# Design review: a minibinder against bacterial ferritin

The binder covered a mostly helical surface near the C-terminal end of a bacterial ferritin. There, leucine, valine, methionine and isoleucine side chains formed a nonpolar patch across two helices joined by a short loop, with charged and polar residues around it.

Target sequence: MTSKIKDILNKQINEEFYSSYLYLAFAAFLEKKGLKGAANWMNIQAKEENDHALGFYRFLLDRNEEPVLEAIAKPDLSGLKNIKDIFSAGLKHEQHITERISNIHQLAKEEKDSALESFIKWYVDEQVEEEANAVEILDKLNLAGSEGSVIYMIDQELKARTYIPSGPYAAAA

Starting binder, 65 residues: SLSHKELVEKYKNEQIEFGKKNGVKPKKVRVLVDLFDNMSKKNPDKKIAKLAHEAFMKVLDKHKQ

At the start, the binder's second and third helices lay against target Leu143, Glu147, Val150, Met153 and Ile154. All structures and binding outcomes described here were computed, not measured. Each mutant was compared with the parent sequence, meaning the best design up to that point, and its mutations were carried forward only where stated.

## 1. Ala52 to Lys

Binder Ala52, in the third helix, rested against target Met153. Changing it to Lys was predicted to be tolerated, with no real shift in rank, and the parent sequence stayed. Lys52 still touched Met153, perhaps because its hydrocarbon stem could stand in for the methyl group.

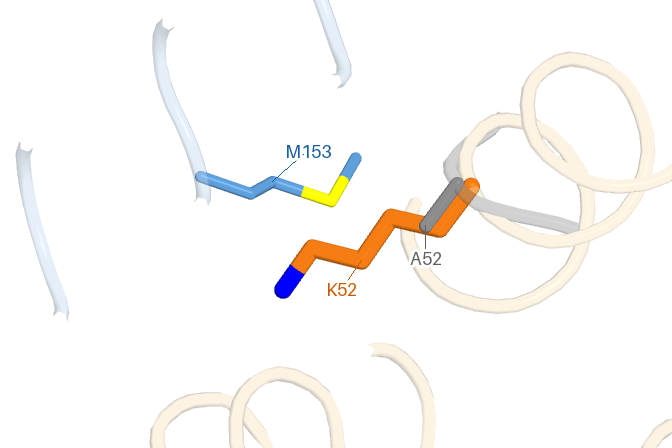
Ala52 to Lys beside target Met153, with the old side chain in gray, the new one in orange and the target in blue. Dashes in these pictures mark polar contacts in a single prediction; the text follows the consensus of the predictions, so the two can differ.

## 2. Met39 to Arg

Met39, in the binder's second helix, also leaned on target Met153. The Arg mutant ranked worse. It could not be placed reliably on the target, but a charged group probably suited this nonpolar contact poorly.

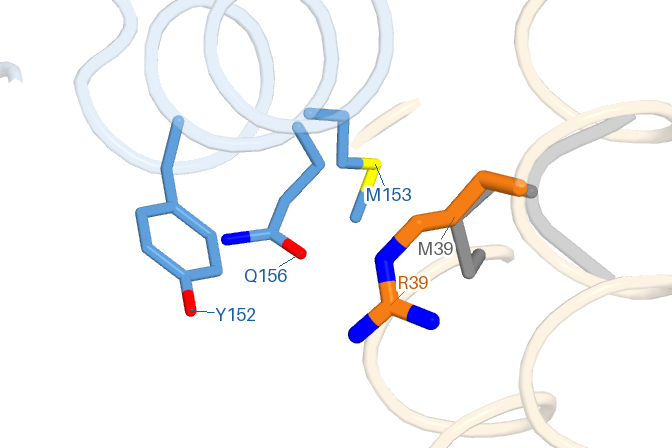
Met39 to Arg, with target Tyr152, Met153 and Gln156.

## 3. Val31 to Ile, Lys42 to Ile and Val59 to Ser

Binder Val31 lay against target Leu143, Lys42 grazed Gln156, and Val59 met Glu147 and Val150. Together the three mutations were predicted to diminish binding. No dependable complex emerged. Putting a polar serine beside Val150 was a plausible cause, although that change was not isolated.

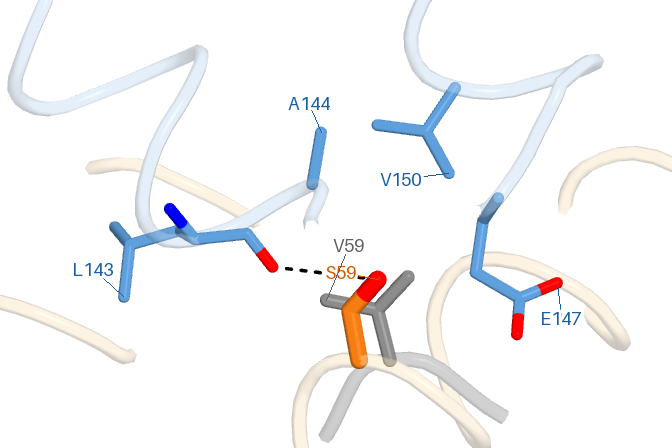
Val59 to Ser, with target Leu143, Ala144, Glu147 and Val150.

## 4. Lys28 to Arg, Lys58 to Glu and Val59 to Ile

Binder Lys28 contacted target Leu143, Lys58 just reached Glu147, and Val59 sat against Glu147 and Val150. Predicted affinity decreased, and the binder's position became uncertain. Glu58 may have repelled Glu147, or the larger Ile59 may have crowded its site; neither could be separated from the effect of Arg28.

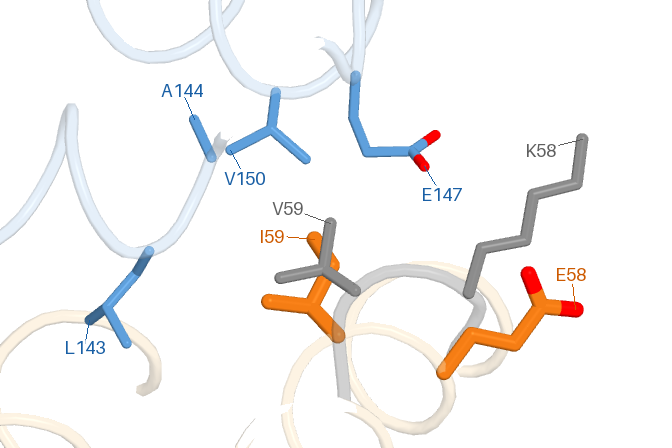
Val59 to Ile and Lys58 to Glu, with target Leu143, Ala144, Glu147 and Val150.

## 5. Phe56 to Ile

The ring of binder Phe56, in the third helix, pressed on target Val150 and Met153. With Ile in its place the design ranked far better and became the parent sequence.

Ile56 kept only the Met153 contact. Elsewhere, binder Leu35 gained a contact with Met153 while Ala52 lost its own. The ring may have been too bulky, with a compact, branched hydrophobe letting the helices settle more favorably around the methionine.

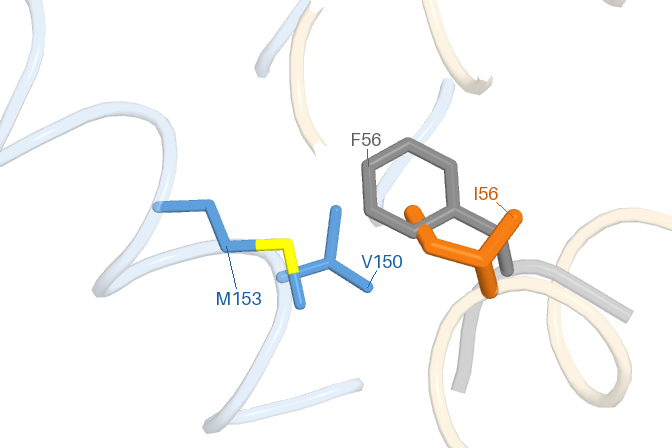
Phe56 to Ile, with target Val150 and Met153.

## 6. Lys28 to Met, Leu32 to Ile and Lys62 to Arg

Binder Lys28 and Leu32 both lay on target Leu143, while Lys62 skimmed Ser146 and Glu147 in the target's loop. This mutant ranked far worse. Met28 and Ile32 still touched Leu143, and Arg62 formed hydrogen bonds to the backbone of Leu143 and Ala144, so the contacts did not explain the drop.

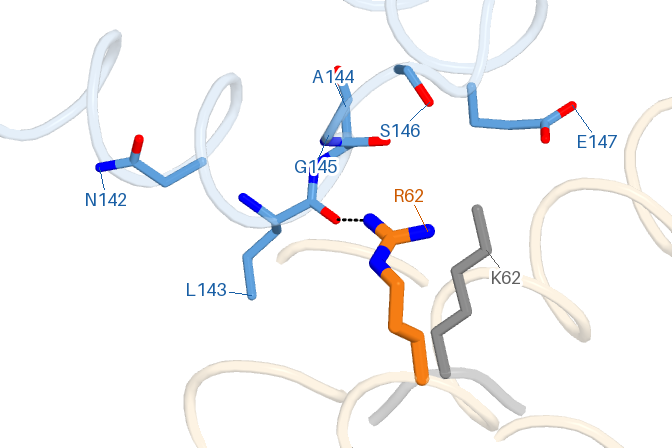
Lys62 to Arg, with the target stretch from Asn142 to Glu147.

## 7. Lys28 to Met, Lys58 to Tyr and His63 to Leu

Binder Lys28 and His63 both met target Leu143, with His63 also hydrogen-bonding to its backbone, and Lys58 brushed Glu147. The combination was predicted to be severely damaging and gave no reliable placement. A leucine side chain cannot make the histidine's hydrogen bond, which offered one likely reason, though the other mutations may have contributed.

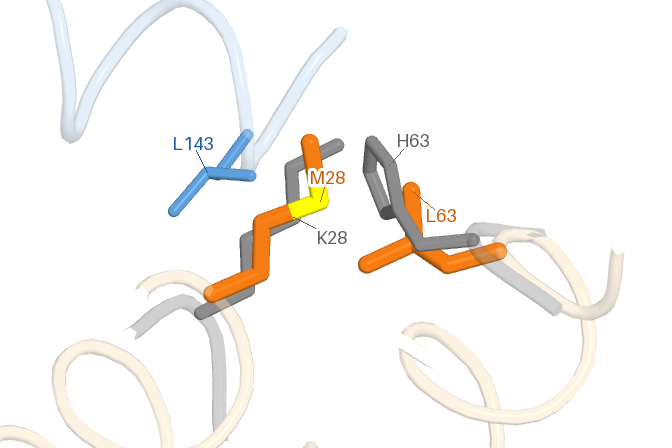
His63 to Leu and Lys28 to Met, with target Leu143.

## 8. Leu35 to Phe

From the second helix, binder Leu35 reached target Met153, Ile154 and Glu157. Predicted affinity decreased sharply with Phe. The ring kept those partners and added Lys140, and binder Ala52 regained Met153, but binder Asn38 lost its hydrogen bond to target Glu157. The extra bulk seemed to shift the binder into a poorer fit despite touching more of the target.

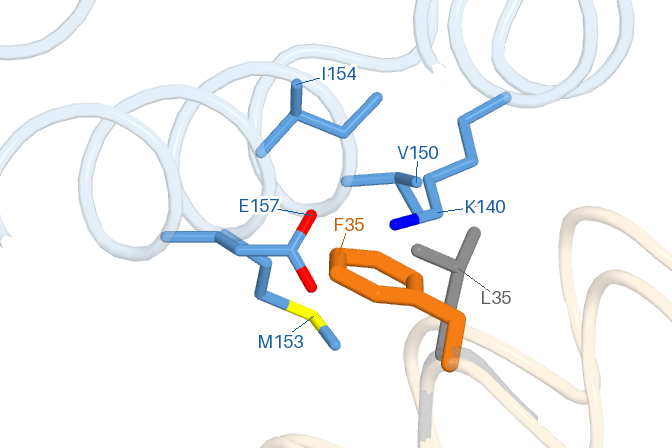
Leu35 to Phe, with the old binder laid onto the new pose beside target Lys140, Met153, Ile154 and Glu157.

## 9. Lys58 to Tyr

Binder Lys58, in the third helix, made only glancing contact with target Glu147. Tyr alone at this position was predicted to diminish binding. The ring lay against Glu147, but that contact probably failed to make up for removing a positive charge near the acidic side chain.

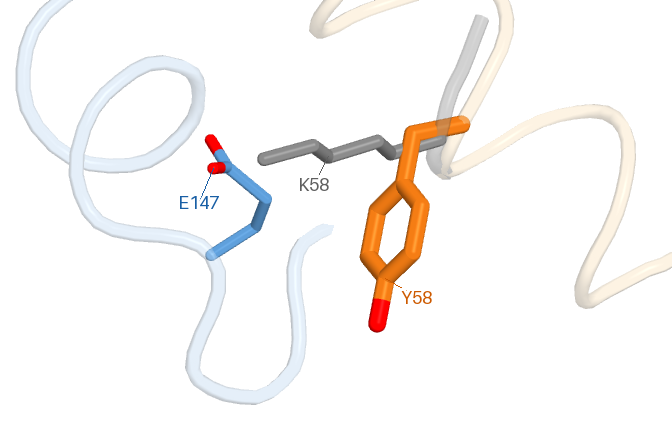
Lys58 to Tyr, with target Glu147.

## 10. Leu32 to Trp

Binder Leu32, in the second helix, sat against target Leu143. The Trp mutant ranked far worse, and its bound arrangement was left unresolved. The indole was probably too large for the space between the binder's helices and the target.

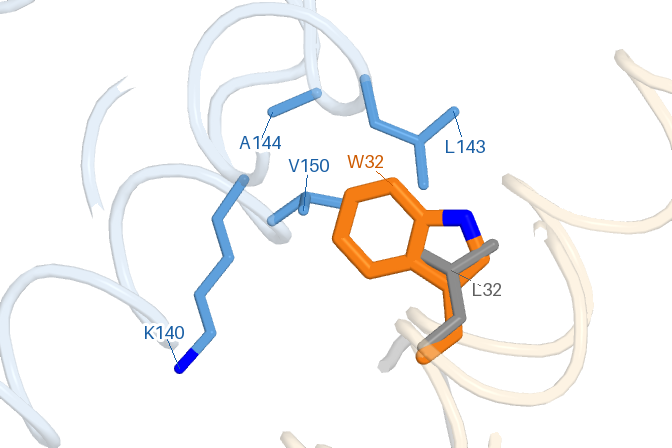
Leu32 to Trp, with target Lys140, Leu143, Ala144 and Val150.

## 11. Met39 to Val

This mutation shortened binder Met39, a partner of target Met153. Predicted affinity decreased, even though Val39 still touched Met153 and binder Ala52 regained its contact with it. A short, beta-branched side chain may have covered the methionine less fully, and valine is also less comfortable in a helix.

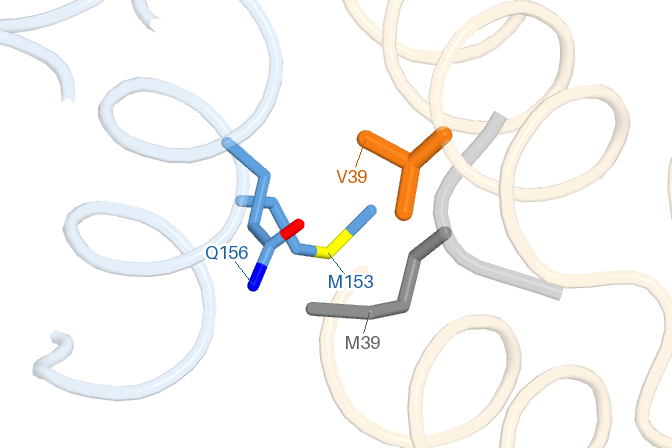
Met39 to Val, with target Met153 and Gln156.

## 12. Leu35 to Ser

A small polar residue replaced binder Leu35, which had spanned target Met153, Ile154 and Glu157. The mutation was predicted to diminish binding greatly, and no trustworthy complex was obtained. Serine presumably left the nonpolar patch uncovered. Taken with the Phe mutant, this suggested a need for both leucine's hydrophobicity and its size.

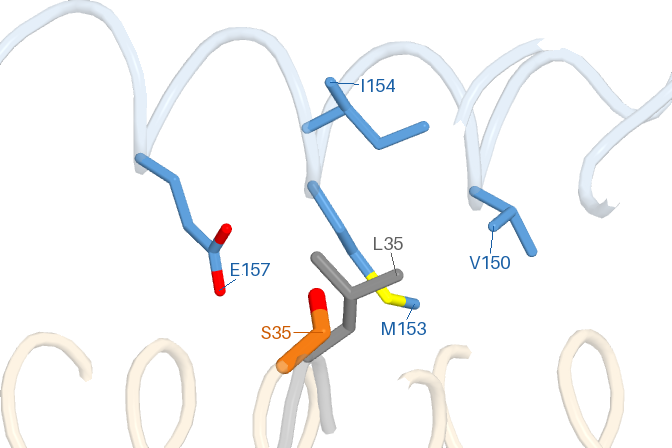
Leu35 to Ser, laid onto the earlier design's pose, with target Val150, Met153, Ile154 and Glu157.

## 13. Lys28 to Val, Asp34 to Asn and Lys58 to Asn

Binder Lys28 rested on target Leu143, while Asp34 and Lys58 only grazed Glu157 and Glu147, respectively. The mutant ranked worse. Val28 kept the Leu143 contact and both asparagines stayed peripheral, but binder Leu32 lost its hold on Leu143. That loss, or the removal of the charge near Glu147, may have been responsible.

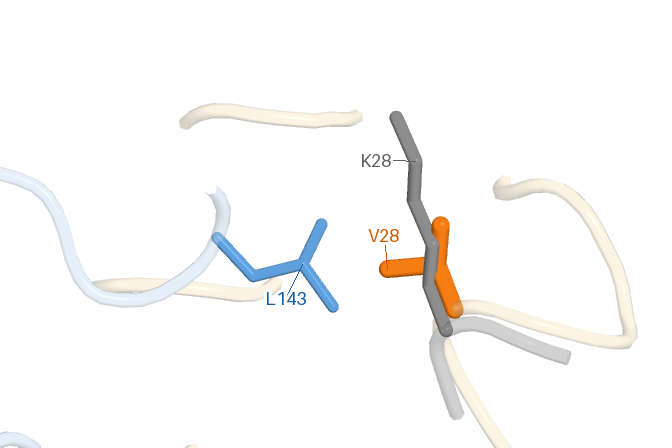
Lys28 to Val, with target Leu143.

## 14. Met39 to Phe

An aromatic ring replaced binder Met39 where it lay against target Met153. The change was predicted to boost binding, and Phe39 joined Ile56 in the parent sequence.

Phe39 retained Met153 and extended to target Tyr152 and Gln156. A broad nonpolar face apparently covered this part of the target helix in a way that flexible Met, short Val and charged Arg could not.

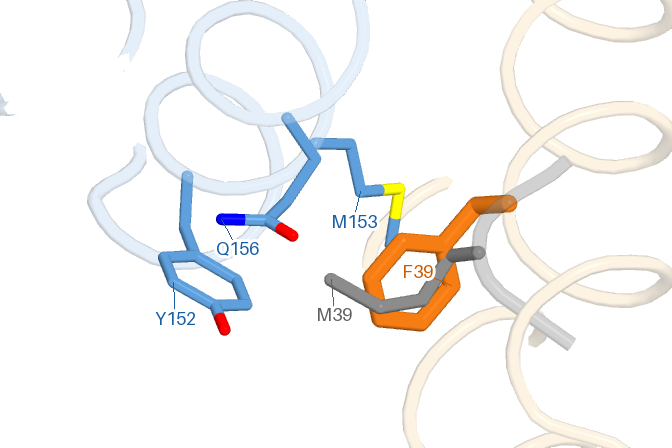
Met39 to Phe, with target Tyr152, Met153 and Gln156.

## 15. Lys28 to Ala, Asn43 to Phe and Ala55 to Gly

Binder Lys28 touched target Leu143, the loop residue Asn43 had no consistent partner, and Ala55 lightly brushed Glu147, Ser149, Val150 and Met153. The set was predicted to be advantageous, and all three mutations entered the parent sequence.

Ala28 kept Leu143, Phe43 settled against target Gln156, and Gly55 no longer reached Met153. Binder Lys42 gained a hydrogen bond to the Gln156 backbone and Ala52 returned to Met153, while Lys58 lost a salt bridge with Glu147. Fuller coverage of Gln156 or a closer approach of the third helix could have helped, but no single mutation could be credited.

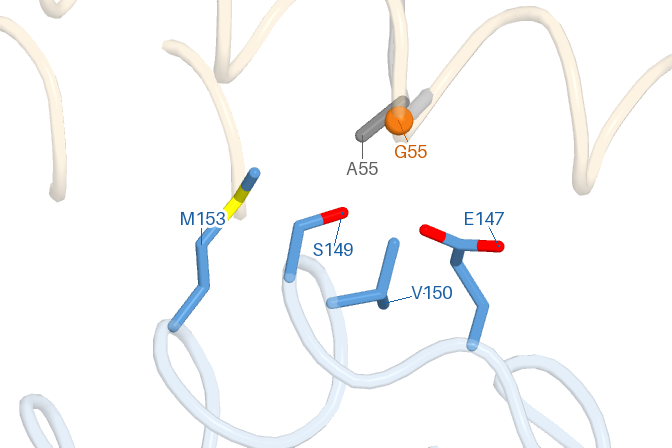
Ala55 to Gly, with target Glu147, Ser149, Val150 and Met153.

## 16. Ala52 to Phe

Binder Ala52, again resting on target Met153, was enlarged to Phe. Predicted affinity was essentially unchanged, so Ala was retained. The ring added contacts with target Ser149 and Tyr152 without evident benefit. As with Lys earlier, the position seemed to have room to spare.

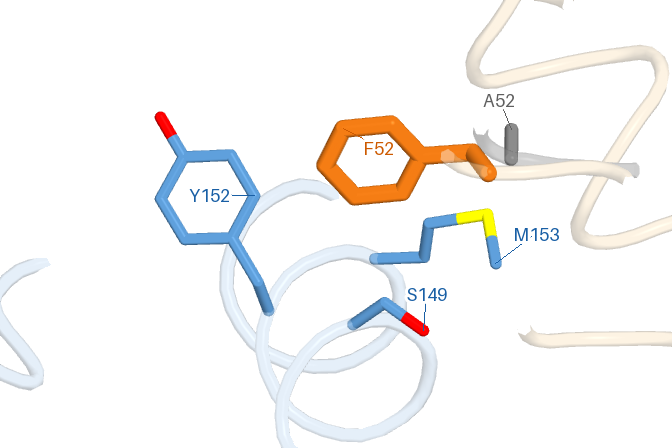
Ala52 to Phe, with target Ser149, Tyr152 and Met153.

## 17. Phe43 to Ile, Gly55 to Ala and Ile56 to Leu

Binder Phe43 lay on target Gln156, Gly55 skimmed Glu147, Ser149 and Val150, and Ile56 met Met153. These mutations were predicted to be damaging. Ile43 had no lasting contact, Ala55 and Leu56 only grazed Met153, and binder Ala52 lost it. Looser packing around both Gln156 and Met153 was the likely cost, though each mutation's share was unknown.

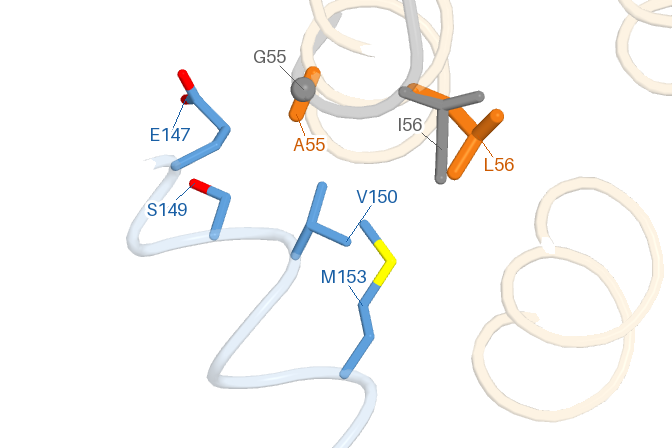
Gly55 to Ala and Ile56 to Leu, with target Glu147, Ser149, Val150 and Met153.

## 18. Ile56 to Lys

Binder Ile56, seated against target Met153, was exchanged for Lys. The mutant ranked far worse. Lys56 touched both Val150 and Met153, but holding a charge among these nonpolar side chains probably cost more than the contact returned.

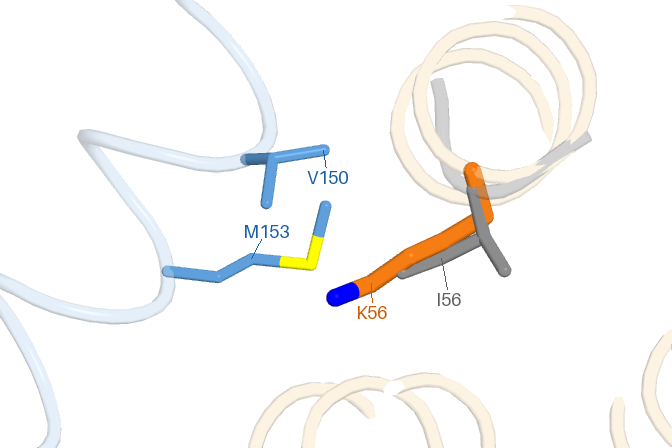
Ile56 to Lys, with target Val150 and Met153.

## 19. Leu32 to Phe

In this parent sequence, binder Leu32 made only light contact with target Leu143 and Val150. With Phe, predicted affinity decreased steeply. The ring pressed more fully on both residues, which, in view of the Trp result, probably reflected crowding.

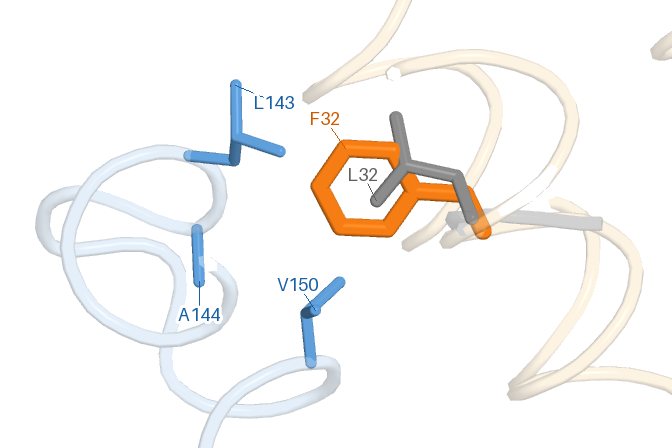
Leu32 to Phe, with target Leu143, Ala144 and Val150.

## The best design and what the target wants

Mutant 15 was the best design and ranked far better than the start, with a confidently predicted interface. It carried Lys28 to Ala, Met39 to Phe, Asn43 to Phe, Ala55 to Gly and Phe56 to Ile.

Final binder: SLSHKELVEKYKNEQIEFGKKNGVKPKAVRVLVDLFDNFSKKFPDKKIAKLAHEGIMKVLDKHKQ

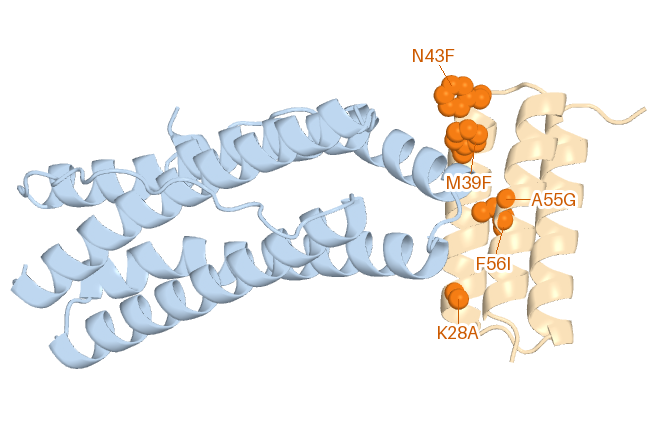
The final complex, with the target in pale blue, the binder in pale orange and side chains that differ from the start as orange spheres.

The predictions favored carefully sized nonpolar side chains around target Met153: Leu at binder position 35, an aromatic ring at 39 and a compact Ile at 56. Around target Leu143 and Val150, they favored keeping binder Leu32. Val31, Val59 and the hydrogen-bonding His63 also appeared worth keeping, although they were changed only in combinations. Ala28, Phe43 and Gly55 were favored as a group, while position 52 accepted small, charged and aromatic residues.

At the rim of the final model, binder Lys27 formed a salt bridge with target Asp139, and Lys42 hydrogen-bonded to Gln156. Every mutant that replaced binder Lys58, near target Glu147, ranked lower. The predictions also disfavored aromatic bulk at binder positions 32, 35 and 56, positive charge at 39 and 56, and smaller side chains at 35 and 39. On this surface, added contact appeared to help only where the side chain's size and polarity suited the site.